A binder at this site on bacterial 3-dehydroquinate dehydratase has to cover nonpolar surface without stranding the polar groups mixed into it. Helix alanines, a strand phenylalanine and a loop isoleucine lie among serines, asparagines and carboxylates, which give up their water at a cost unless they receive a partner in return. The binder here is a nanobody, and all of its structures and binding effects are computer predictions, with none measured at the bench.

The target sequence is: MKNILVINGPNLNLLGKREPVLYGSQDFSEVLDELKSDFPDCTISYFQSNNESELINALHAAADSGIEGAVFNPAAFTHTSIALADAVAAIDLPVVEVHISNIYGREDFRQKSYISKYAAGVIAGFGVAGYRLAVSYLVRS

The starting nanobody is: QLQLVESGGGLVQAGGSMRLSCAASRNVDNFIVGWHRQAPGKQRELVAKIFLDVPRYADSVKGRFTISRDNTKNTVYLQMNSLKVEDTAVYYCAALDVATGEHYWGQGTQVTVSS

Structure prediction before any mutation:
């Protein structure tokens, strides 16, 4: 059995409420319920914060627990946070980076990820299905 | 502010079982909550902790102790089986708020394992 943590960064607590054309209308509790249903032999835990320090602390806590892998959508911190990149680099935990939108089809400043150098991989542009793809990868590892 | 209250300690014979409880005064869902112990003349040591329902154990207690939580009661449990005299200590509940980095400690409960 795998212990997997899903971590969402800023503003993803509003998923399903804002910009449904870009992100869809499904709120994230529904995404989590589907993940748990699709992977019943896994413990799938969830953490969301708008605060950089809380996300760093959650990554550290995950690595210091029995969590075996993380699915991380850093949201806007993808493009700005050396601190979160350093947190991912410092932990002995595979982290799959996820983006709901295709960031490579957006503004130039959204196409760089500080996280990706240290991530186990990047999944972008498949909507919320990207979380299931990331979990599927970690479960088989 | 967070208050942690331990209960369930006492005297037990070697080979026996005991369950400790740690009641939190408020929600600790996003905290690391755990148990430390301090035997006479020794330093306090981690026994077990739980974060987001994922447990971790000290090597000395693996397979004998089980940490669990009931989020509806804000309570964390330590089930101690196959107890040894070496398990005799004061057991402290501790919590770390992941958001702030603040640590909280209970008053401790004595566990005594007699041969």

Numbering runs sequentially along each chain and follows no antibody scheme. Every mutation is in the nanobody, and each design is compared with its parent, the best design up to that point.

With p.Asp53Glu, in CDR2, computed binding goes up. The binder's aspartate has no stable partner, whereas glutamate lies against Ser45 on a target strand and hydrogen bonds to it. The extra methylene probably gives the carboxylate the reach it needs. The gain comes even though neighbouring binder Leu52 loses its contact with target Leu5 and its backbone hydrogen bond to target Ser45. This design becomes the parent.

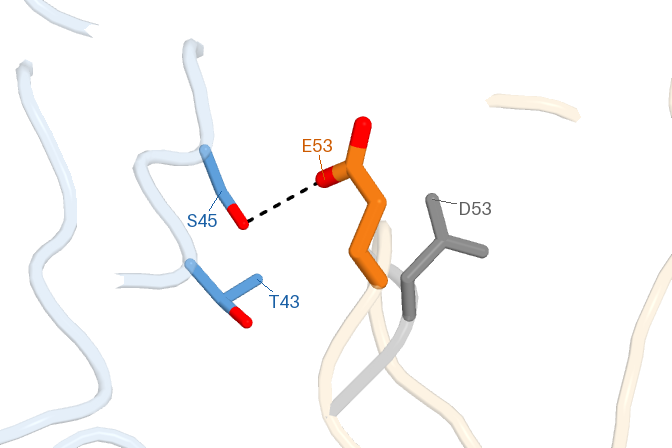
The p.Asp53Glu site, with the old side chain in gray, the new one in orange and target Thr43 and Ser45 in blue. Only one of the repeated predictions is pictured each time, with dashes for its possible hydrogen bonds; some don't hold up in repeat predictions, and the text doesn't count them.

The adjacent CDR2 mutation p.Val54Thr is predicted to be tolerated, with no clear change. Threonine has valine's branched shape and sits against the same target residues, Asn3, Gly66 and Ile67. Binder Glu53 trades its side-chain hydrogen bond to target Ser45 for a backbone one and gains a salt bridge with target Lys36, while binder Val98 loses touch with target Phe47. These shifts appear to balance, and the parent keeps valine.

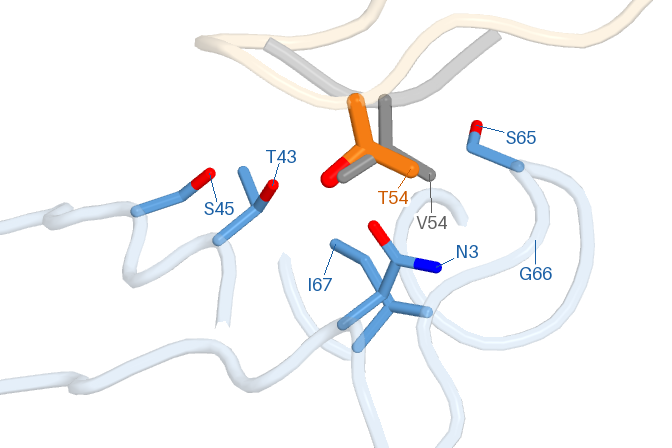
The p.Val54Thr mutation beside target Asn3, Gly66 and Ile67.

Predicted affinity is lower with p.Glu53Asn. Asparagine makes no lasting contact, so glutamate's hydrogen bond and packing with target Ser45 disappear, and binder Leu52 resumes its original contacts with target Leu5 and Ser45. Since the similarly short aspartate behaves much the same way, length seems to matter more than charge in this comparison. Glu53 stays.

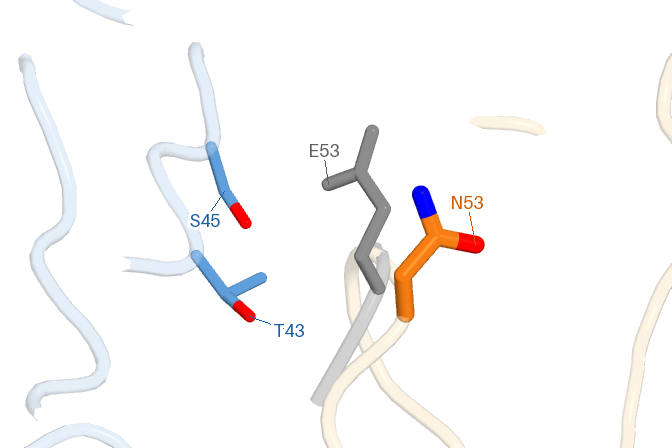
The p.Glu53Asn mutation with target Thr43 and Ser45.

Combining p.Lys49Leu in CDR2 with p.Val98Ser in CDR3 is predicted to be severely damaging. In the parent, Lys49 forms a salt bridge with target Asp64 and a hydrogen bond to its backbone. Binder Val98 rests on target Phe47, Asn57 and Ala58, with its backbone hydrogen bonded to Asn57. The variant cannot be placed reliably on the target, so its contacts are unknown. Leucine removes a complementary charge and serine removes nonpolar surface, and either or both could be responsible. Neither is kept.

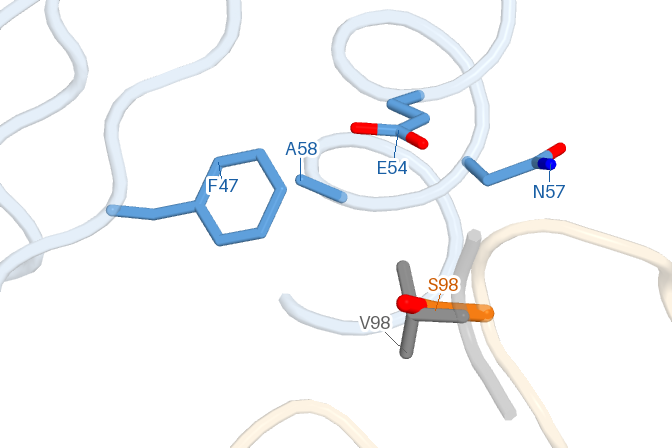
The p.Val98Ser mutation near target Phe47, Glu54, Asn57 and Ala58.

At the same positions, p.Lys49His with p.Val98Met underperforms in silico. Histidine preserves the hydrogen bond to the backbone of target Asp64 but not the salt bridge. Methionine keeps valine's contacts with target Asn57 and Ala58, exchanging Phe47 for Ala61. Binder Phe51 also gains contact with target Ala58, and the backbone of binder Ala99 hydrogen bonds to target Ser53. Losing the ion pair to a shorter, mostly neutral histidine may outweigh these additions, although the mutations are not tested separately. The parent stands.

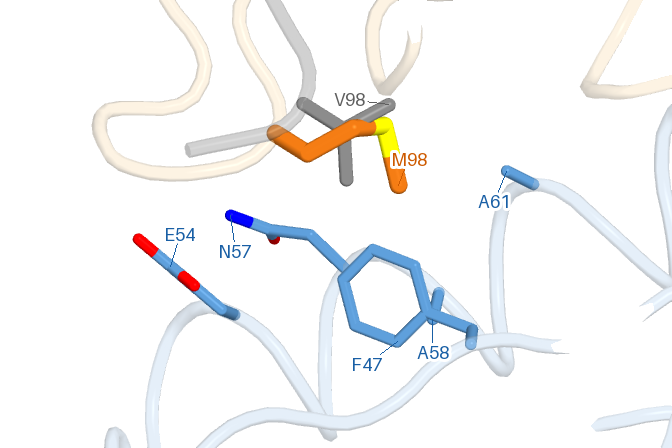
The p.Val98Met mutation among target Phe47, Asn57, Ala58 and Ala61.

The modelled interaction gets much weaker with p.Val54Asn, which is dropped. The parent's valine fits against target Asn3, Gly66 and Ile67, but the variant yields no trustworthy complex to compare. Polarity alone is an unlikely explanation, given that threonine is tolerated. Asparagine's more polar, differently shaped amide may be harder to accommodate beside the target's isoleucine.

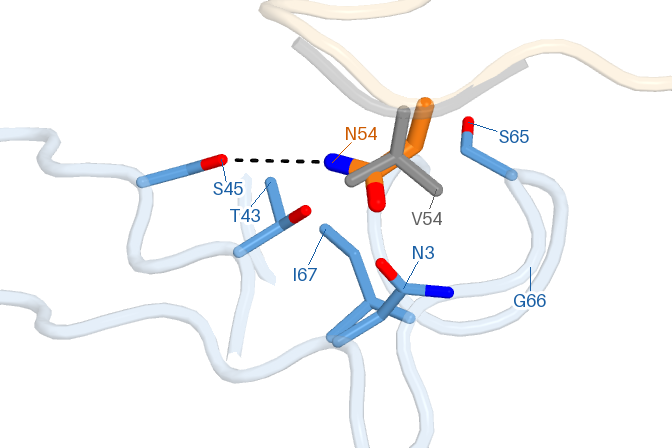
The p.Val54Asn mutation with target Asn3, Gly66 and Ile67.

For p.Leu52Asn, also in CDR2, computed binding goes down sharply. Leucine lies against target Ser45 in the parent, and the variant's binding mode is uncertain. That modest contact does not explain so large a loss. Leucine may shield the target strand from water or help shape CDR2 in a way that an amide cannot. It is retained.

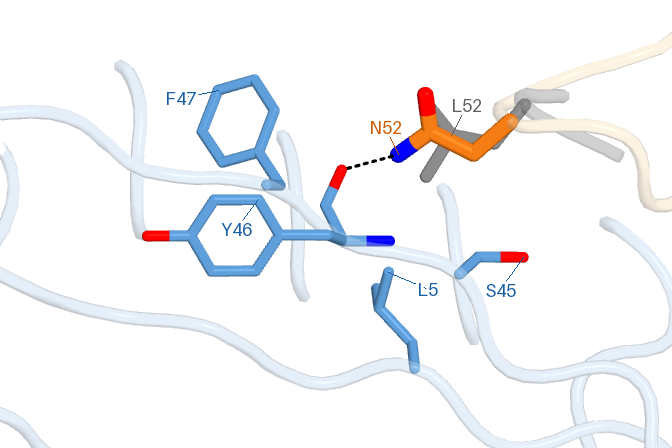
The p.Leu52Asn mutation alongside target Leu5, Ser45, Tyr46 and Phe47.

In CDR3, p.Val98Tyr is predicted to be damaging. Tyrosine keeps valine's contacts with target Phe47, Asn57 and Ala58, including the backbone hydrogen bond, but CDR1 loses contact: binder Asn30 leaves target Phe47, and binder Ile32 leaves target Ala61. Binder Glu53 swaps its hydrogen bond to target Ser45 for a salt bridge with Lys36, and binder Ala99 gains a backbone hydrogen bond to target Asn57. The large ring seems to fit at the expense of other parts of the interface, and the parent keeps valine.

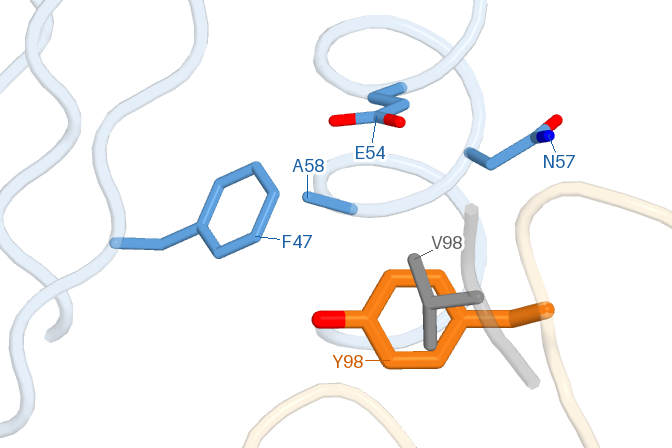
The p.Val98Tyr mutation facing target Phe47, Glu54, Asn57 and Ala58.

Predicted affinity is far lower with p.Phe51Leu in CDR2. The parent's ring spans Ala61 and Ala62 on the target helix and Ile67 in the following loop. No dependable arrangement emerges for the variant. Leucine is also hydrophobic, so the result suggests that covering these small alanines calls for the breadth or flatness of a ring. Phe51 remains.

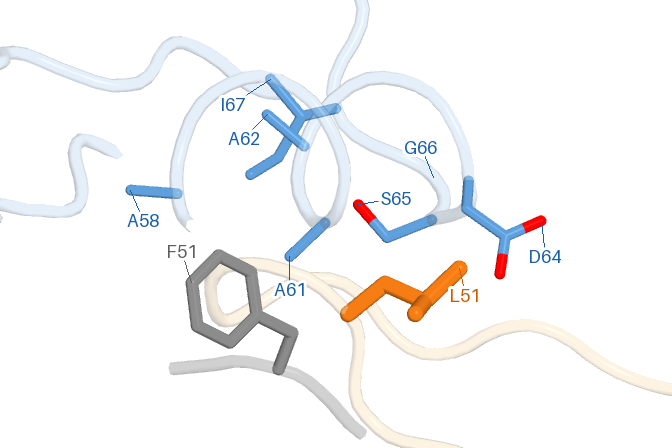
The p.Phe51Leu variant laid onto the parent's pose, with target Ala61, Ala62 and Ile67.

Together, p.Val54Ala and p.Pro55Ala in CDR2 leave computed binding essentially unchanged. Binder Ala54 keeps contact with target Ile67, loses Asn3 and Gly66, and picks up Ser65. Binder position 55 only grazes the target, at Gly66 as proline and at Ser65 as alanine. The hydrogen bond from binder Glu53 to target Ser45 also disappears, so it is apparently dispensable in this setting. With no net gain, the pair is not carried forward.

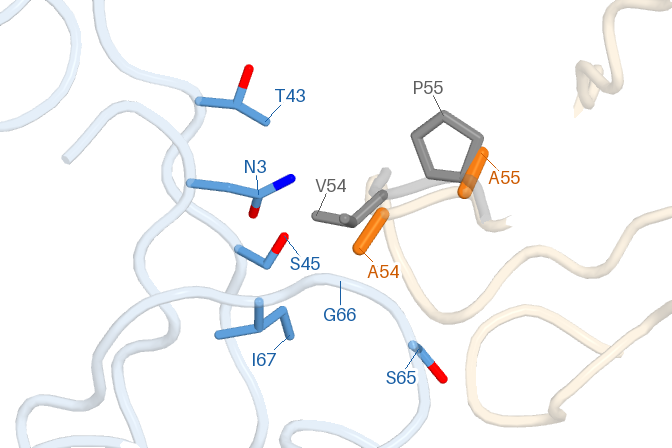
The p.Val54Ala and p.Pro55Ala mutations near target Asn3, Ser65, Gly66 and Ile67.

The CDR3 mutation p.Gly101Leu is predicted to be advantageous. Glycine has no consistent contact with the target, while leucine reaches Asn57 on the target helix, a residue already engaged by binder Val98. The added side chain probably extends the covered surface and may shelter the existing hydrogen bond there. No other contact is lost, and this design becomes the parent.

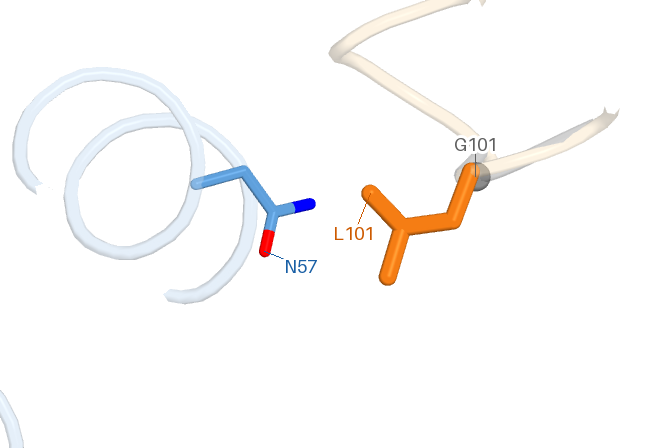
The p.Gly101Leu mutation next to target Asn57.

A design with p.Asn30Tyr in CDR1 and p.Ala99Lys in CDR3 outperforms its parent in silico. Tyrosine meets target Phe47, as asparagine does, but offers it an aromatic surface. Lysine keeps alanine's contact with target Glu54 and also reaches Phe47. Its charge may suit the glutamate, though no salt bridge is seen. Binder Val98 leaves target Phe47, and binder Glu53 stops packing against target Ser45 while keeping its hydrogen bond. Better coverage of Phe47 is a plausible explanation, but neither mutation can be credited alone. Both are carried forward.

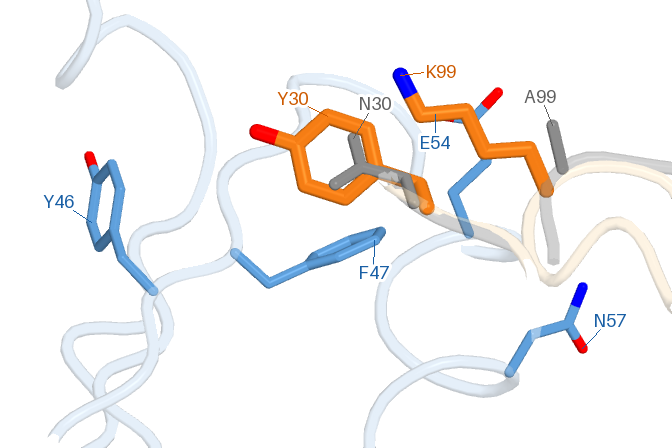
The p.Asn30Tyr and p.Ala99Lys mutations around target Phe47 and Glu54.

With p.Arg56Leu in CDR2, the modelled interaction gets stronger. The parent's arginine lies on target Ser65 and hydrogen bonds to the backbone of Asp64, whereas leucine keeps only the Ser65 contact. The contacts alone do not explain the gain. Leucine may provide similar packing without the cost of dehydrating and immobilizing a long, charged side chain. Leu56 joins the parent.

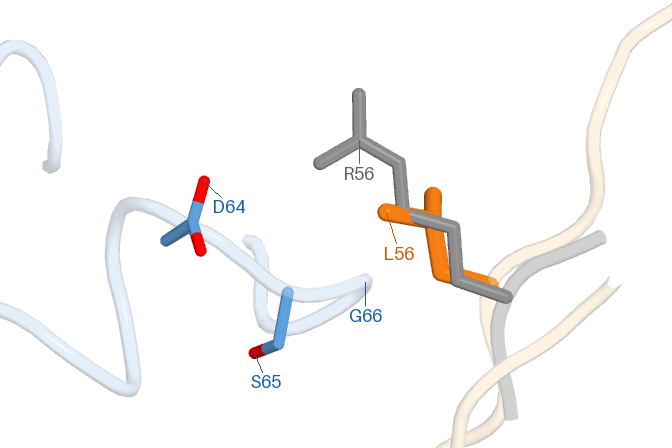
The p.Arg56Leu mutation beside target Asp64, Ser65 and Gly66.

Computed binding goes down when p.Leu52Met is paired with p.Glu53Arg in CDR2. Methionine keeps the contact with target Ser45 and adds Phe47, but arginine loses glutamate's hydrogen bond and merely brushes target Thr43 and Ser45. Binder Val98 also loses contact with target Ala58. A positive charge may be unwelcome so near target Lys36, although methionine could share the responsibility. Both mutations are set aside.

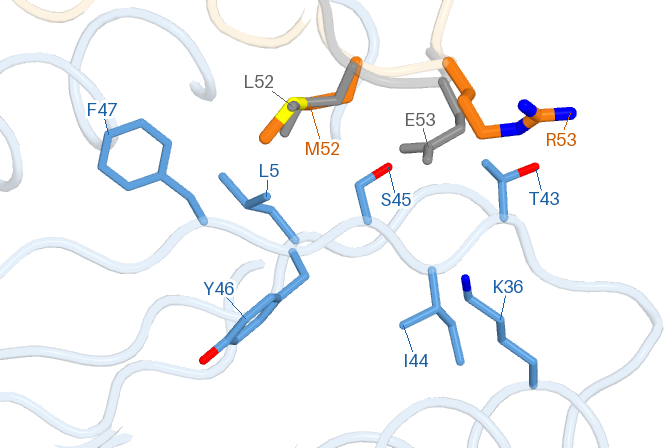
The p.Leu52Met and p.Glu53Arg mutations with target Lys36, Thr43, Ser45 and Phe47.

The CDR2 mutation p.Leu56Asp lowers predicted affinity. Leucine's packing against target Ser65 gives way to glancing contact with Asp64 and Ser65, and binder Ile32 loses target Ala61. Aspartate offers less nonpolar surface and brings a negative charge toward the target's own carboxylate, either of which could account for the decline. Leucine stays.

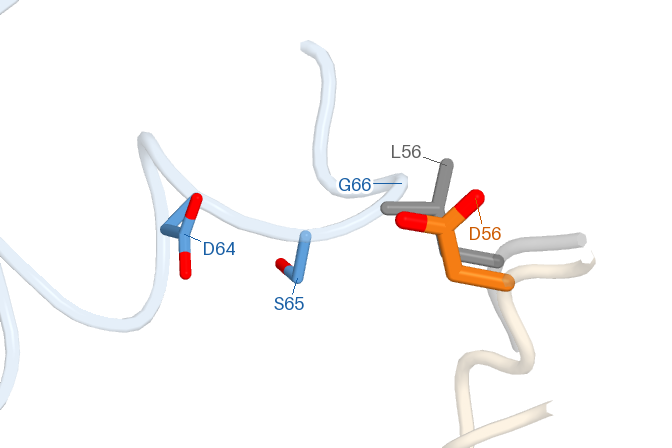
The p.Leu56Asp mutation near target Asp64, Ser65 and Gly66.

The best design overall carries p.Asn30Tyr, p.Asp53Glu, p.Arg56Leu, p.Ala99Lys and p.Gly101Leu. Its predicted binding is far stronger than that of the starting nanobody, and its interface is modelled with confidence.

Its sequence is: QLQLVESGGGLVQAGGSMRLSCAASRNVDYFIVGWHRQAPGKQRELVAKIFLEVPLYADSVKGRFTISRDNTKNTVYLQMNSLKVEDTAVYYCAALDVKTLEHYWGQGTQVTVSS

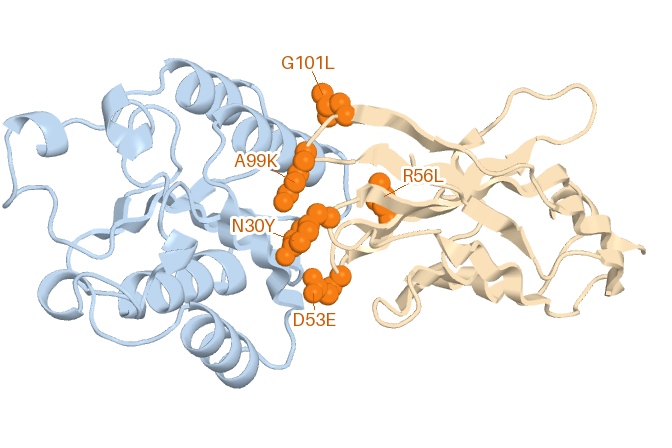
The whole final complex, with the target in pale blue, the binder in pale orange and the side chains that differ from the start as orange spheres.

The predictions favor a binder that covers this site with well-fitted nonpolar side chains and places its charges selectively. In CDR2, that means the ring of Phe51 across target Ala61, Ala62 and Ile67, with binder Leu52 against target Ser45 and a glutamate at 53 long enough to hydrogen bond to that serine. Near target Asp64, they favor binder Lys49 as the salt-bridge partner, though the evidence comes only from paired mutations, and leucine over arginine or aspartate at binder position 56. Along the target helix, they favor a compact Val98 and an added Leu101 from CDR3 against target Asn57, with binder Ile32 on target Ala61. Binder Tyr30 and Lys99 are favored as a pair around target Phe47.

There is some latitude at binder position 54, which accepts threonine, or alanine together with alanine at 55. The predictions argue against asparagine at binder positions 52, 53 or 54, leucine in place of the ring at 51, a bulky tyrosine at 98 and aspartate at 56. They also disfavor methionine at 52 combined with arginine at 53, and the paired changes that give up both Lys49 and Val98.